User: The target is a thioredoxin domain-containing protein from Pseudomonadota: MNTNYASTEPSRAEVDGLPGPTLVEFGAPWCGICKAAQPLIAQALDGAKPLRHLKIEDGSGRPLGRSYGIKLWPTLIFLRDGQEVGRLVRPTSVDAISDELTRLAQPA

The starting binder is a nanobody, numbered sequentially along its chain: DVQLVESGGGLVQPGGSLRLSCAASGFTGSIIAMGWFRQAPGKEREFIGAISGGGGKYFYAVSEKGRFTISRDNSKNTLYLQMNSLRPEDTAVYYCAAEGFSGRDRYPFGYWGQGTLVTVSS

Computed backbone of the complex, before any changes:
Amino acid sequence: MNTNYASTEPSRAEVDGLPGPTLVEFGAPWCGICKAAQPLIAQALDGAKPLRHLKIEDGSGRPLGRSYGIKLWPTLIFLRDGQEVGRLVRPTSVDAISDELTRLAQPA
Amino acid sequence: DVQLVESGGGLVQPGGSLRLSCAASGFTGSIIAMGWFRQAPGKEREFIGAISGGGGKYFYAVSEKGRFTISRDNSKNTLYLQMNSLRPEDTAVYYCAAEGFSGRDRYPFGYWGQGTLVTVSS
């Protein structure tokens, strides 16, 4: 499981080109709500089929978060073949995350 | 050493067609995905379409509107981009890129070609 927010980010074009299911998680290591969400995200991912998990540090002027319109942390973006099929802003339950992961694992 | 080489770019009139090629070499492991991207002057790079390395599944950016087709020669690690009904707005440098294994945080597209210029003008 991916535990660190990356300070280096891919371009939006690169993310748009990723095949299959991908979770993009925007946040920051110093964000208290992000820290509180970590055990929920970890538990949901443990119960799900493996998928690509990009854990991206967001901030003012960072283009990937701006391209997805990220306003609050953490935000989870659920992608299928590079296209957003769902998002969760500040998730507070494992079930909410697990439901999105289950939907993402199903054929389109 | 890993190398992606694009070819087939050039000048073409509006309404015309081109086929771009991307030859991949030097990979010691599996290629997870290969795709085509482009960057017009003064614009951000954009995704066109890709294939997963293991599956033969193709997918495209919604905005390409069906004029472009990706195919692959499985025996040669060569990816093609067939572009039809070309417009002046398609003028750009076209890049081939590949996603390979990059450690535990599997970052996207770590390998890029040098690009091939396509100019669409009368």
């Amino acid at each position: 499981m991916n535990t660190n927010y990356a300070s280096t980010e891919p371009s939006r074009a690169e993310v748009d080109g990723l095949p299959g299911p991908t979770l993009v998680e925007f946040g920051a290591p110093w964000c208290g709500i992000c820290k509180a969400a970590q055990p929920l995200i970890a538990q949901a991912l443990d119960g799900a089929k493996p998928l690509r998990h990009l854990k991206i540090e967001d901030g003012s002027g960072r283009p990937l978060g701006r391209s997805y319109g990220i306003k609050l942390w953490p935000t989870l973006i659920f992608l299928r073949d590079g296209q957003e099929v769902g998002r969760l802003v500040r998730p507070t339950s494992v079930d909410a995350i697990s439901d999105e992961l289950t939907r993402l694992a199903q054929p389109a | 050493d890993v190398q992606l080489v694009e070819s087939g770019g050039g000048l073409v009139q509006p309404g015309g067609s081109l086929r771009l090629s991307c030859a991949a070499s030097g990979f010691t492991g599996s290629i997870i995905a290969m795709g085509w991207f482009r960057q017009a002057p003064g614009k951000e790079r954009e995704f066109i379409g890709a294939i997963s390395g293991g599956g033969g599944k193709y997918f495209y950016a919604v905005s390409e509107k069906g004029r472009f087709t990706i195919s692959r020669d499985n025996s040669k690690n060569t990816l093609y981009l067939q572009m039809n009904s070309l417009r002046p707005e398609d003028t750009a440098v076209y890049y081939c890129a590949a996603e390979g294994f990059s450690g535990r945080d599997r970052y996207p597209f770590g390998y890029w070609g040098q690009g091939t210029l396509v100019t669409v003008s009368s």

Where does it sit?

Reply: It covers the target's helical residues Ala13, Glu14, Asp16 and Gly17, along with Pro10, Leu18 and Pro19 in the flanking loops. Aromatic side chains from the nanobody's framework and CDR loops do much of the packing, while salt bridges reach the target's Arg52 and Asp81. All structures and outcomes here are computed predictions, not laboratory measurements.

User: Binder Ser52, in CDR2, rests against target Pro19. If we change serine 52 to tryptophan, which way does binding move?

Reply: Sharply downward, most likely. The variant has no reliable predicted placement on the target, which suggests that the large indole ring cannot fit where serine does.

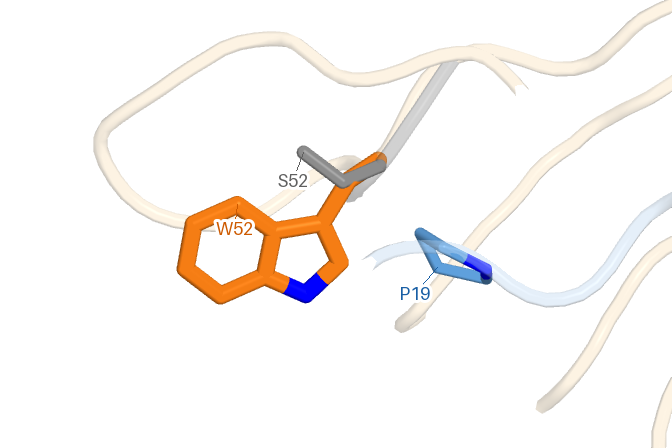
Serine 52 to tryptophan, overlaid on the parent's pose, with the old side chain gray, the new one orange and target Pro19 blue. These views use one predicted model apiece and draw its polar contacts as dashes; the discussion ignores those that don't recur across predictions.

User: Is the serine 52 to isoleucine variant, at that same Pro19 contact, going to bind worse?

Reply: Yes, it is predicted to be far worse, and its position on the target is uncertain. Isoleucine branches close to the backbone and may crowd this spot. Serine stays.

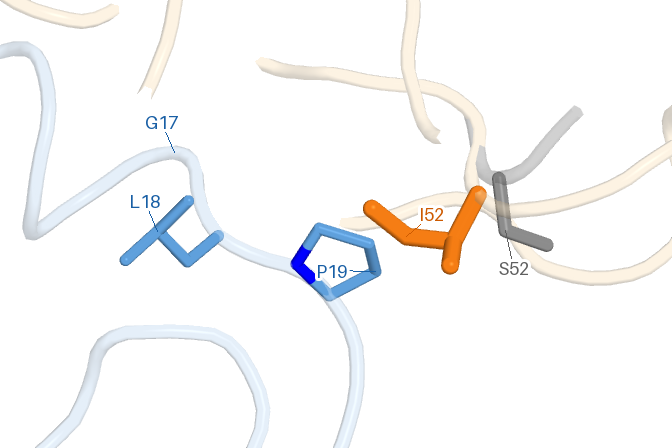
Serine 52 to isoleucine, overlaid on the parent's pose near target Gly17, Leu18 and Pro19.

User: Binder Phe59, in CDR2, lies across target Gly17, Leu18, Pro19 and Asp81. Is phenylalanine 59 to asparagine likely to harm binding?

Reply: Yes, severe harm is expected, with no convincing bound arrangement. A small polar amide probably cannot replace the ring's broad packing surface.

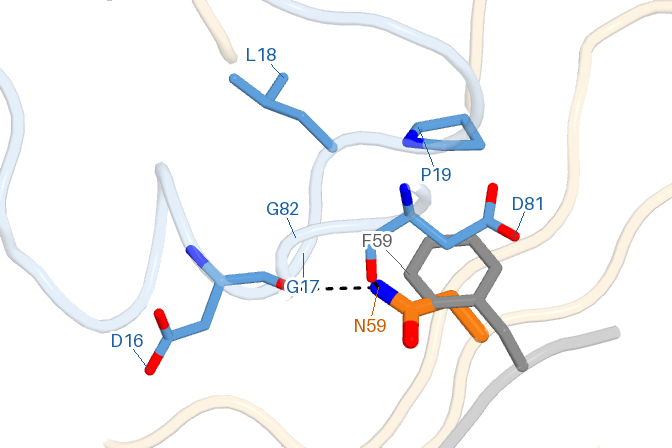
Phenylalanine 59 to asparagine, with target Asp16 through Pro19, Asp81 and Gly82.

User: Binder Lys57, also in CDR2, forms a salt bridge with target Asp81. Does lysine 57 to arginine gain or lose affinity?

Reply: It is predicted to gain affinity. The salt bridge remains, so the contacts alone do not explain the gain, though arginine's flat guanidinium group may pair better with the carboxylate. This variant becomes the parent sequence, the best so far, on which further substitutions are made and judged.

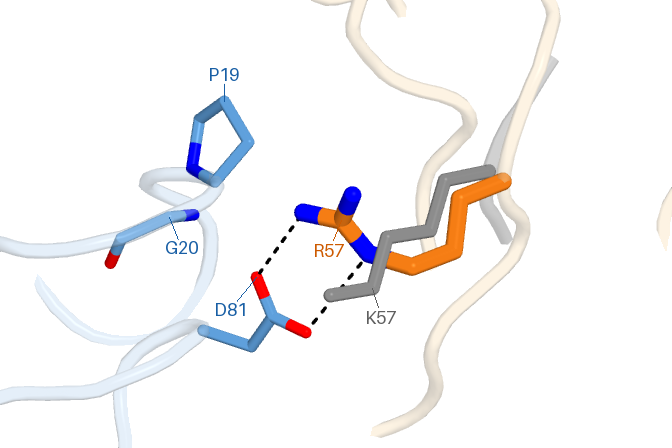
Lysine 57 to arginine, with target Pro19, Gly20 and Asp81.

User: Does phenylalanine 59 to leucine, replacing the ring over target Gly17 through Pro19 and Asp81, weaken or strengthen the grip?

Reply: It greatly weakens the predicted grip, leaving no dependable pose. Leucine is hydrophobic too, so the ring's size and flat shape seem to matter.

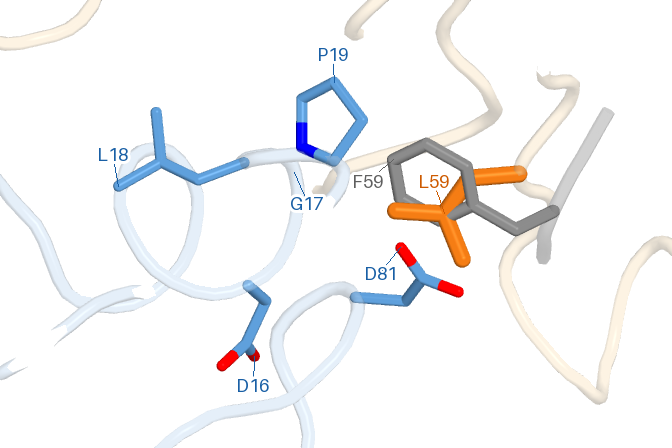
Phenylalanine 59 to leucine, with target Asp16 through Pro19 and Asp81.

User: Back at the binder serine touching target Pro19, might serine 52 to lysine bind more poorly?

Reply: Yes, poorer binding is expected, although lysine still touches Pro19. Its flexible chain may adapt to a tight space more easily than tryptophan or isoleucine, while still fitting less well than serine.

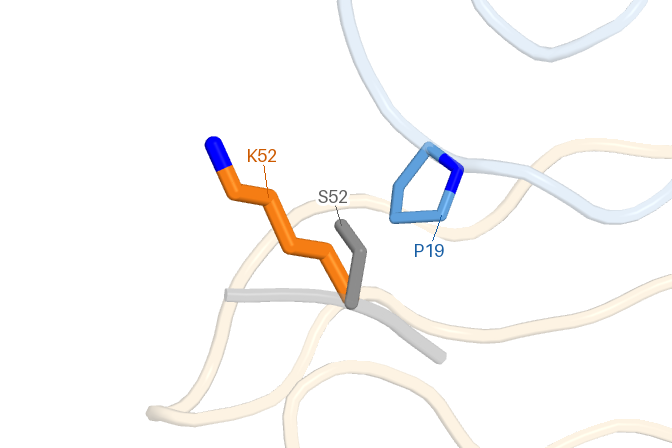
Serine 52 to lysine, beside target Pro19.

User: Binder Arg57 pairs with target Asp81. If the parent sequence acquires arginine 57 to glutamine, where does binding go?

Reply: Downward, according to the prediction. Glutamine keeps no consistent contact with the target, presumably because it is shorter and lacks the positive charge for a salt bridge. Arginine stays.

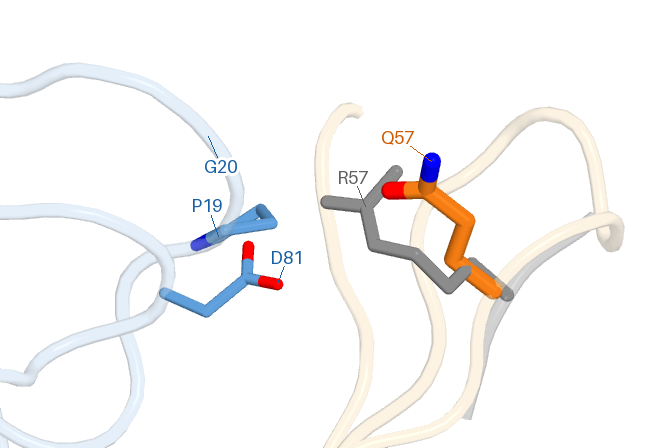
Arginine 57 to glutamine, with target Pro19, Gly20 and Asp81.

User: Binder Phe109, in CDR3, sits against target Glu14 and Gly17. Is phenylalanine 109 to tyrosine going to bind worse?

Reply: No, it is predicted to bind better. Tyrosine keeps both contacts and adds a hydrogen bond to the backbone of Gly17. Glycine leaves its backbone accessible, so the added hydroxyl probably anchors the ring without disturbing its packing. Tyr109 joins Arg57 in the parent sequence.

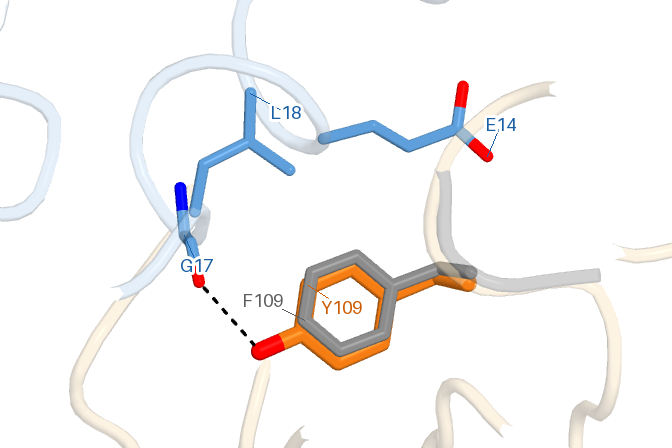
Phenylalanine 109 to tyrosine, with target Glu14, Gly17 and Leu18.

User: Is phenylalanine 59 to histidine likely to be harmful, given the old ring's contacts with target Gly17 through Pro19 and Asp81?

Reply: Yes, the predicted harm is large. Histidine touches Pro19 and Asp81 and hydrogen-bonds to the Gly17 backbone, but loses Leu18. The new bond apparently cannot make up for a smaller, more polar ring.

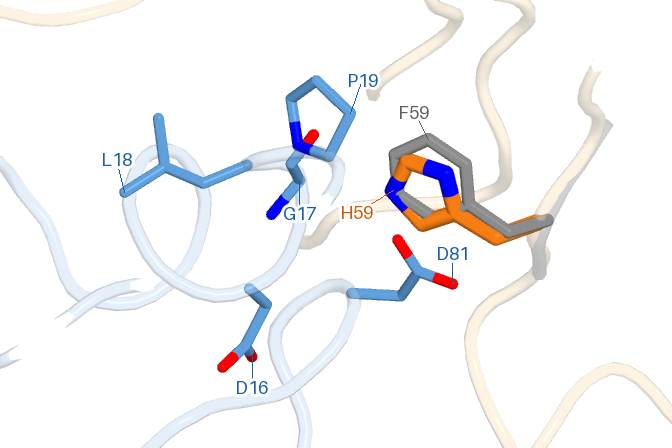
Phenylalanine 59 to histidine, with target Asp16 through Pro19 and Asp81.

User: Target Asp81 is among that phenylalanine's neighbours. Assess whether phenylalanine 59 to arginine gains or loses affinity.

Reply: It is expected to lose a great deal, and no trustworthy pose emerges. Any attraction to Asp81 is probably outweighed by losing the ring's fit over the target loop.

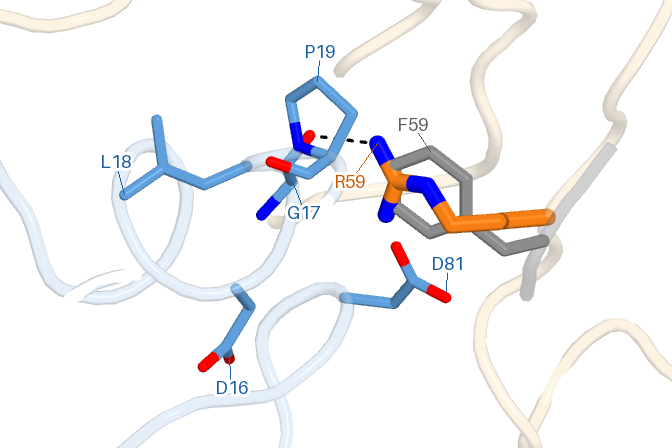
Phenylalanine 59 to arginine, with target Asp16 through Pro19 and Asp81.

User: Binder Gly55, in CDR2, has no lasting contact with the target. Does glycine 55 to aspartate weaken or strengthen the grip?

Reply: It strengthens the modelled grip. Aspartate makes no regular target contact either, so the contacts offer no explanation. An effect on loop shape or overall charge is possible. Asp55 is carried forward in the parent sequence.

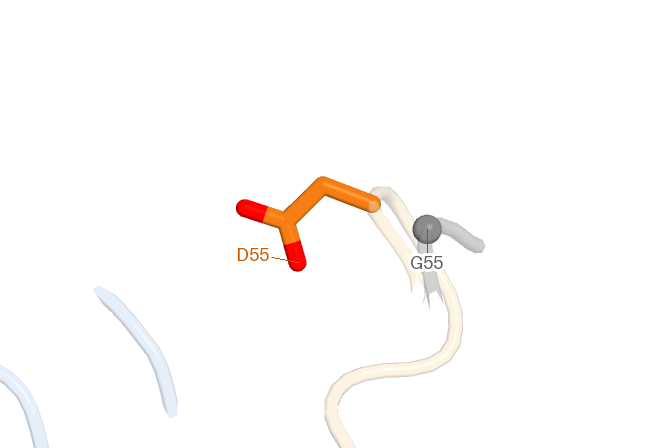
Glycine 55 to aspartate, with no target residue near enough to be drawn.

User: Binder Glu99, in CDR3, forms a salt bridge with the target's Arg52. Might glutamate 99 to aspartate bind more poorly?

Reply: No, predicted binding is similar. The shorter side chain still reaches Arg52, suggesting that either acid serves. The parent sequence keeps glutamate.

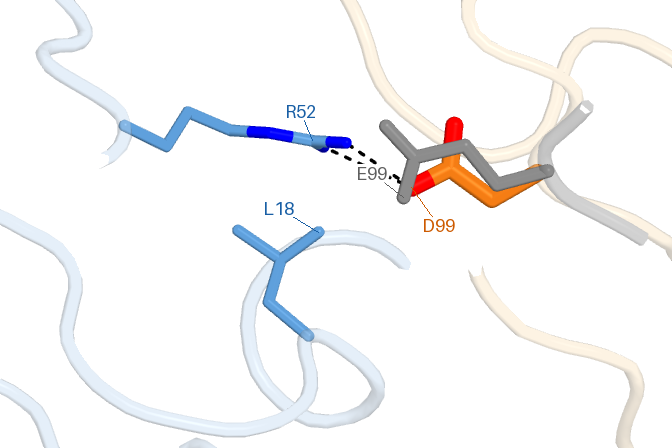
Glutamate 99 to aspartate, with target Leu18 and Arg52.

User: Binder Ala50, in CDR2, does not consistently touch the target. With alanine 50 to serine, which direction does binding move?

Reply: Steeply downward, the prediction says. Serine hydrogen-bonds to the backbone of target Gly17, but the binder shifts. Its Phe47 trades target Asp16 and Gly17 for Glu14, its Phe37 loses target Ala13, and its Phe59 picks up Ala13 and Asp16. Satisfying the hydroxyl seems to cost a better packing arrangement.

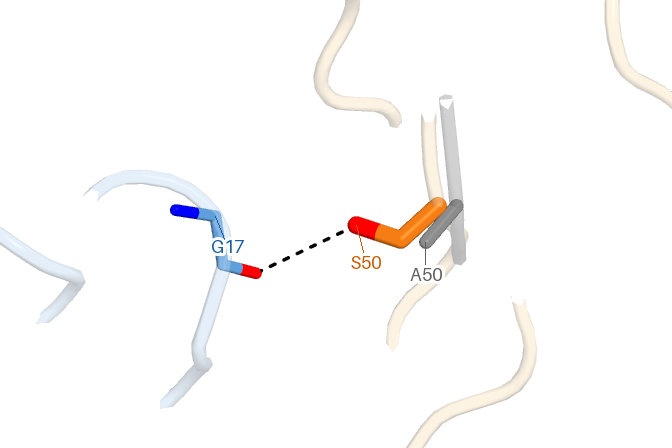
Alanine 50 to serine near target Gly17, with the parent overlaid on the new pose.

User: Is phenylalanine 59 to threonine, removing the ring that spans target Gly17 through Pro19 and Asp81, going to bind worse?

Reply: Yes, much worse binding is predicted. Threonine only grazes Pro19 and Asp81, and the pose moves. Binder Glu99 gains packing against target Arg52 and binder Tyr109 against target Leu18, while binder Pro108 loses target Glu14. Threonine is probably too small to cover the loop.

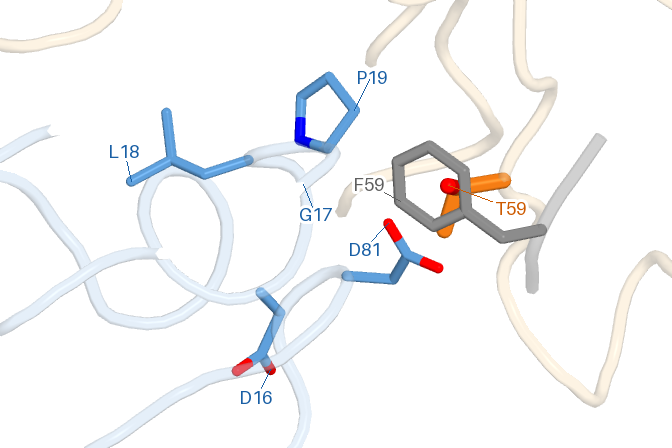
Phenylalanine 59 to threonine, with target Asp16 through Pro19 and Asp81.

User: Is alanine 50 to leucine likely to be harmful, given that this binder alanine has no regular target partner?

Reply: Yes, it is expected to be very harmful, and the binder cannot be placed with confidence. Together with the serine variant, this suggests a confined space that tolerates neither added bulk nor polarity.

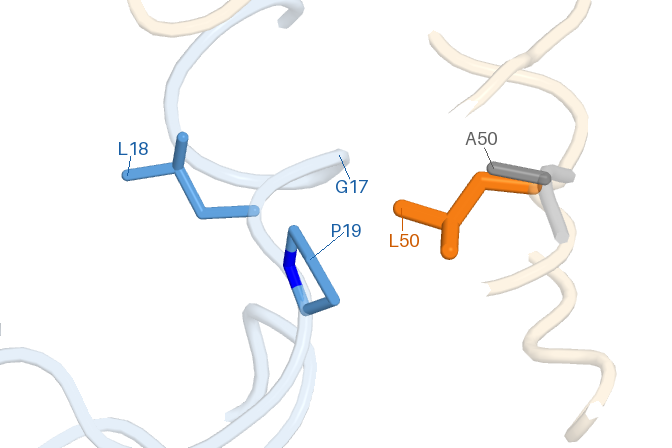
Alanine 50 to leucine, overlaid on the parent's pose near target Gly17, Leu18 and Pro19.

User: Binder Arg106, in CDR3, makes no persistent target contact. Does arginine 106 to isoleucine gain or lose affinity?

Reply: Probably neither, as predicted affinity holds. Isoleucine meets the target's Ile56, but this contact may be too peripheral to matter. The parent sequence keeps arginine.

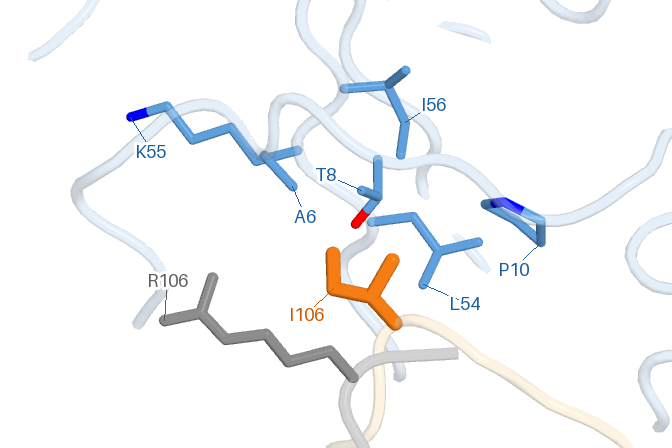
Arginine 106 to isoleucine, with target Ala6, Thr8, Pro10 and Leu54 through Ile56.

User: Binder Tyr109 lies against target Glu14 and Gly17 and hydrogen-bonds to the latter's backbone. Does tyrosine 109 to glutamate weaken or strengthen the grip?

Reply: It is predicted to weaken it greatly, with no well-defined complex. Glutamate removes the ring and would put a negative charge near target Glu14, and both effects may contribute.

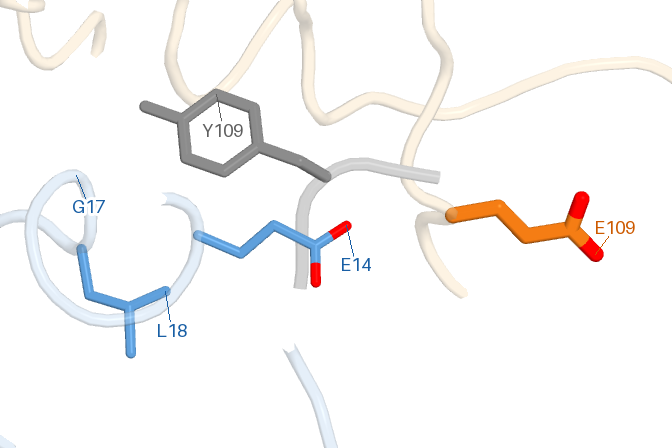
Tyrosine 109 to glutamate, overlaid on the parent's pose near target Glu14, Gly17 and Leu18.

User: Which design ranks best overall?

Reply: The one combining lysine 57 to arginine, phenylalanine 109 to tyrosine and glycine 55 to aspartate. It has a confidently modelled interface and is predicted to bind far better than the start. Its sequence is: DVQLVESGGGLVQPGGSLRLSCAASGFTGSIIAMGWFRQAPGKEREFIGAISGGDGRYFYAVSEKGRFTISRDNSKNTLYLQMNSLRPEDTAVYYCAAEGFSGRDRYPYGYWGQGTLVTVSS

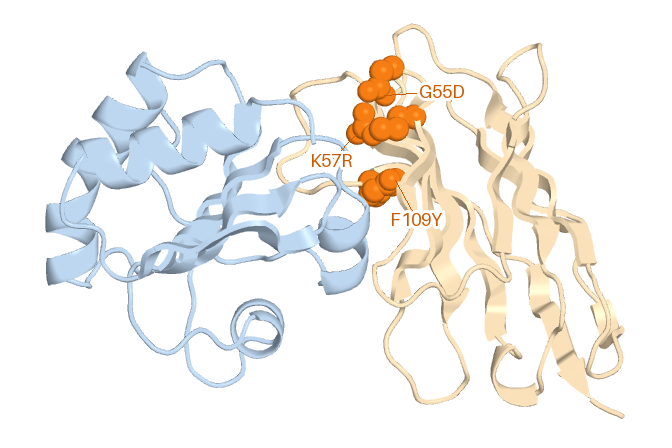
The whole final complex, with the target pale blue, the binder pale orange and side chains that differ from the start as orange spheres.

User: What does this target want from a binder?

Reply: The predictions favor aromatic rings laid over the target's helix and the loop that follows it. Binder position 59 does best with phenylalanine, spanning target Gly17 through Pro19 and Asp81, and all five replacements fare far worse. Position 109 prefers tyrosine, which combines packing with a hydrogen bond to the target's Gly17 backbone.

Around those rings, the binder's framework residues Phe37, Phe47 and Trp112 cover the helix, its Tyr107 and Pro108 lie around target Pro10, its Ala33 meets target Pro19, and its Val62 meets target Gln83. No variant tests these positions.

The predictions also favor complementary charges: arginine at binder position 57 facing target Asp81, and either acid at 99 facing target Arg52. Aspartate is preferred to glycine at 55, for reasons the contacts leave open. Alanine at 50 and serine at 52 outrank every larger residue tried there.

They argue against crowding those two small positions, removing the charge at 57 or putting an acid in place of the ring at 109. An added hydrogen bond appears to help when the existing packing survives, as with Tyr109, but not when that packing is disturbed, as with His59 or Ser50.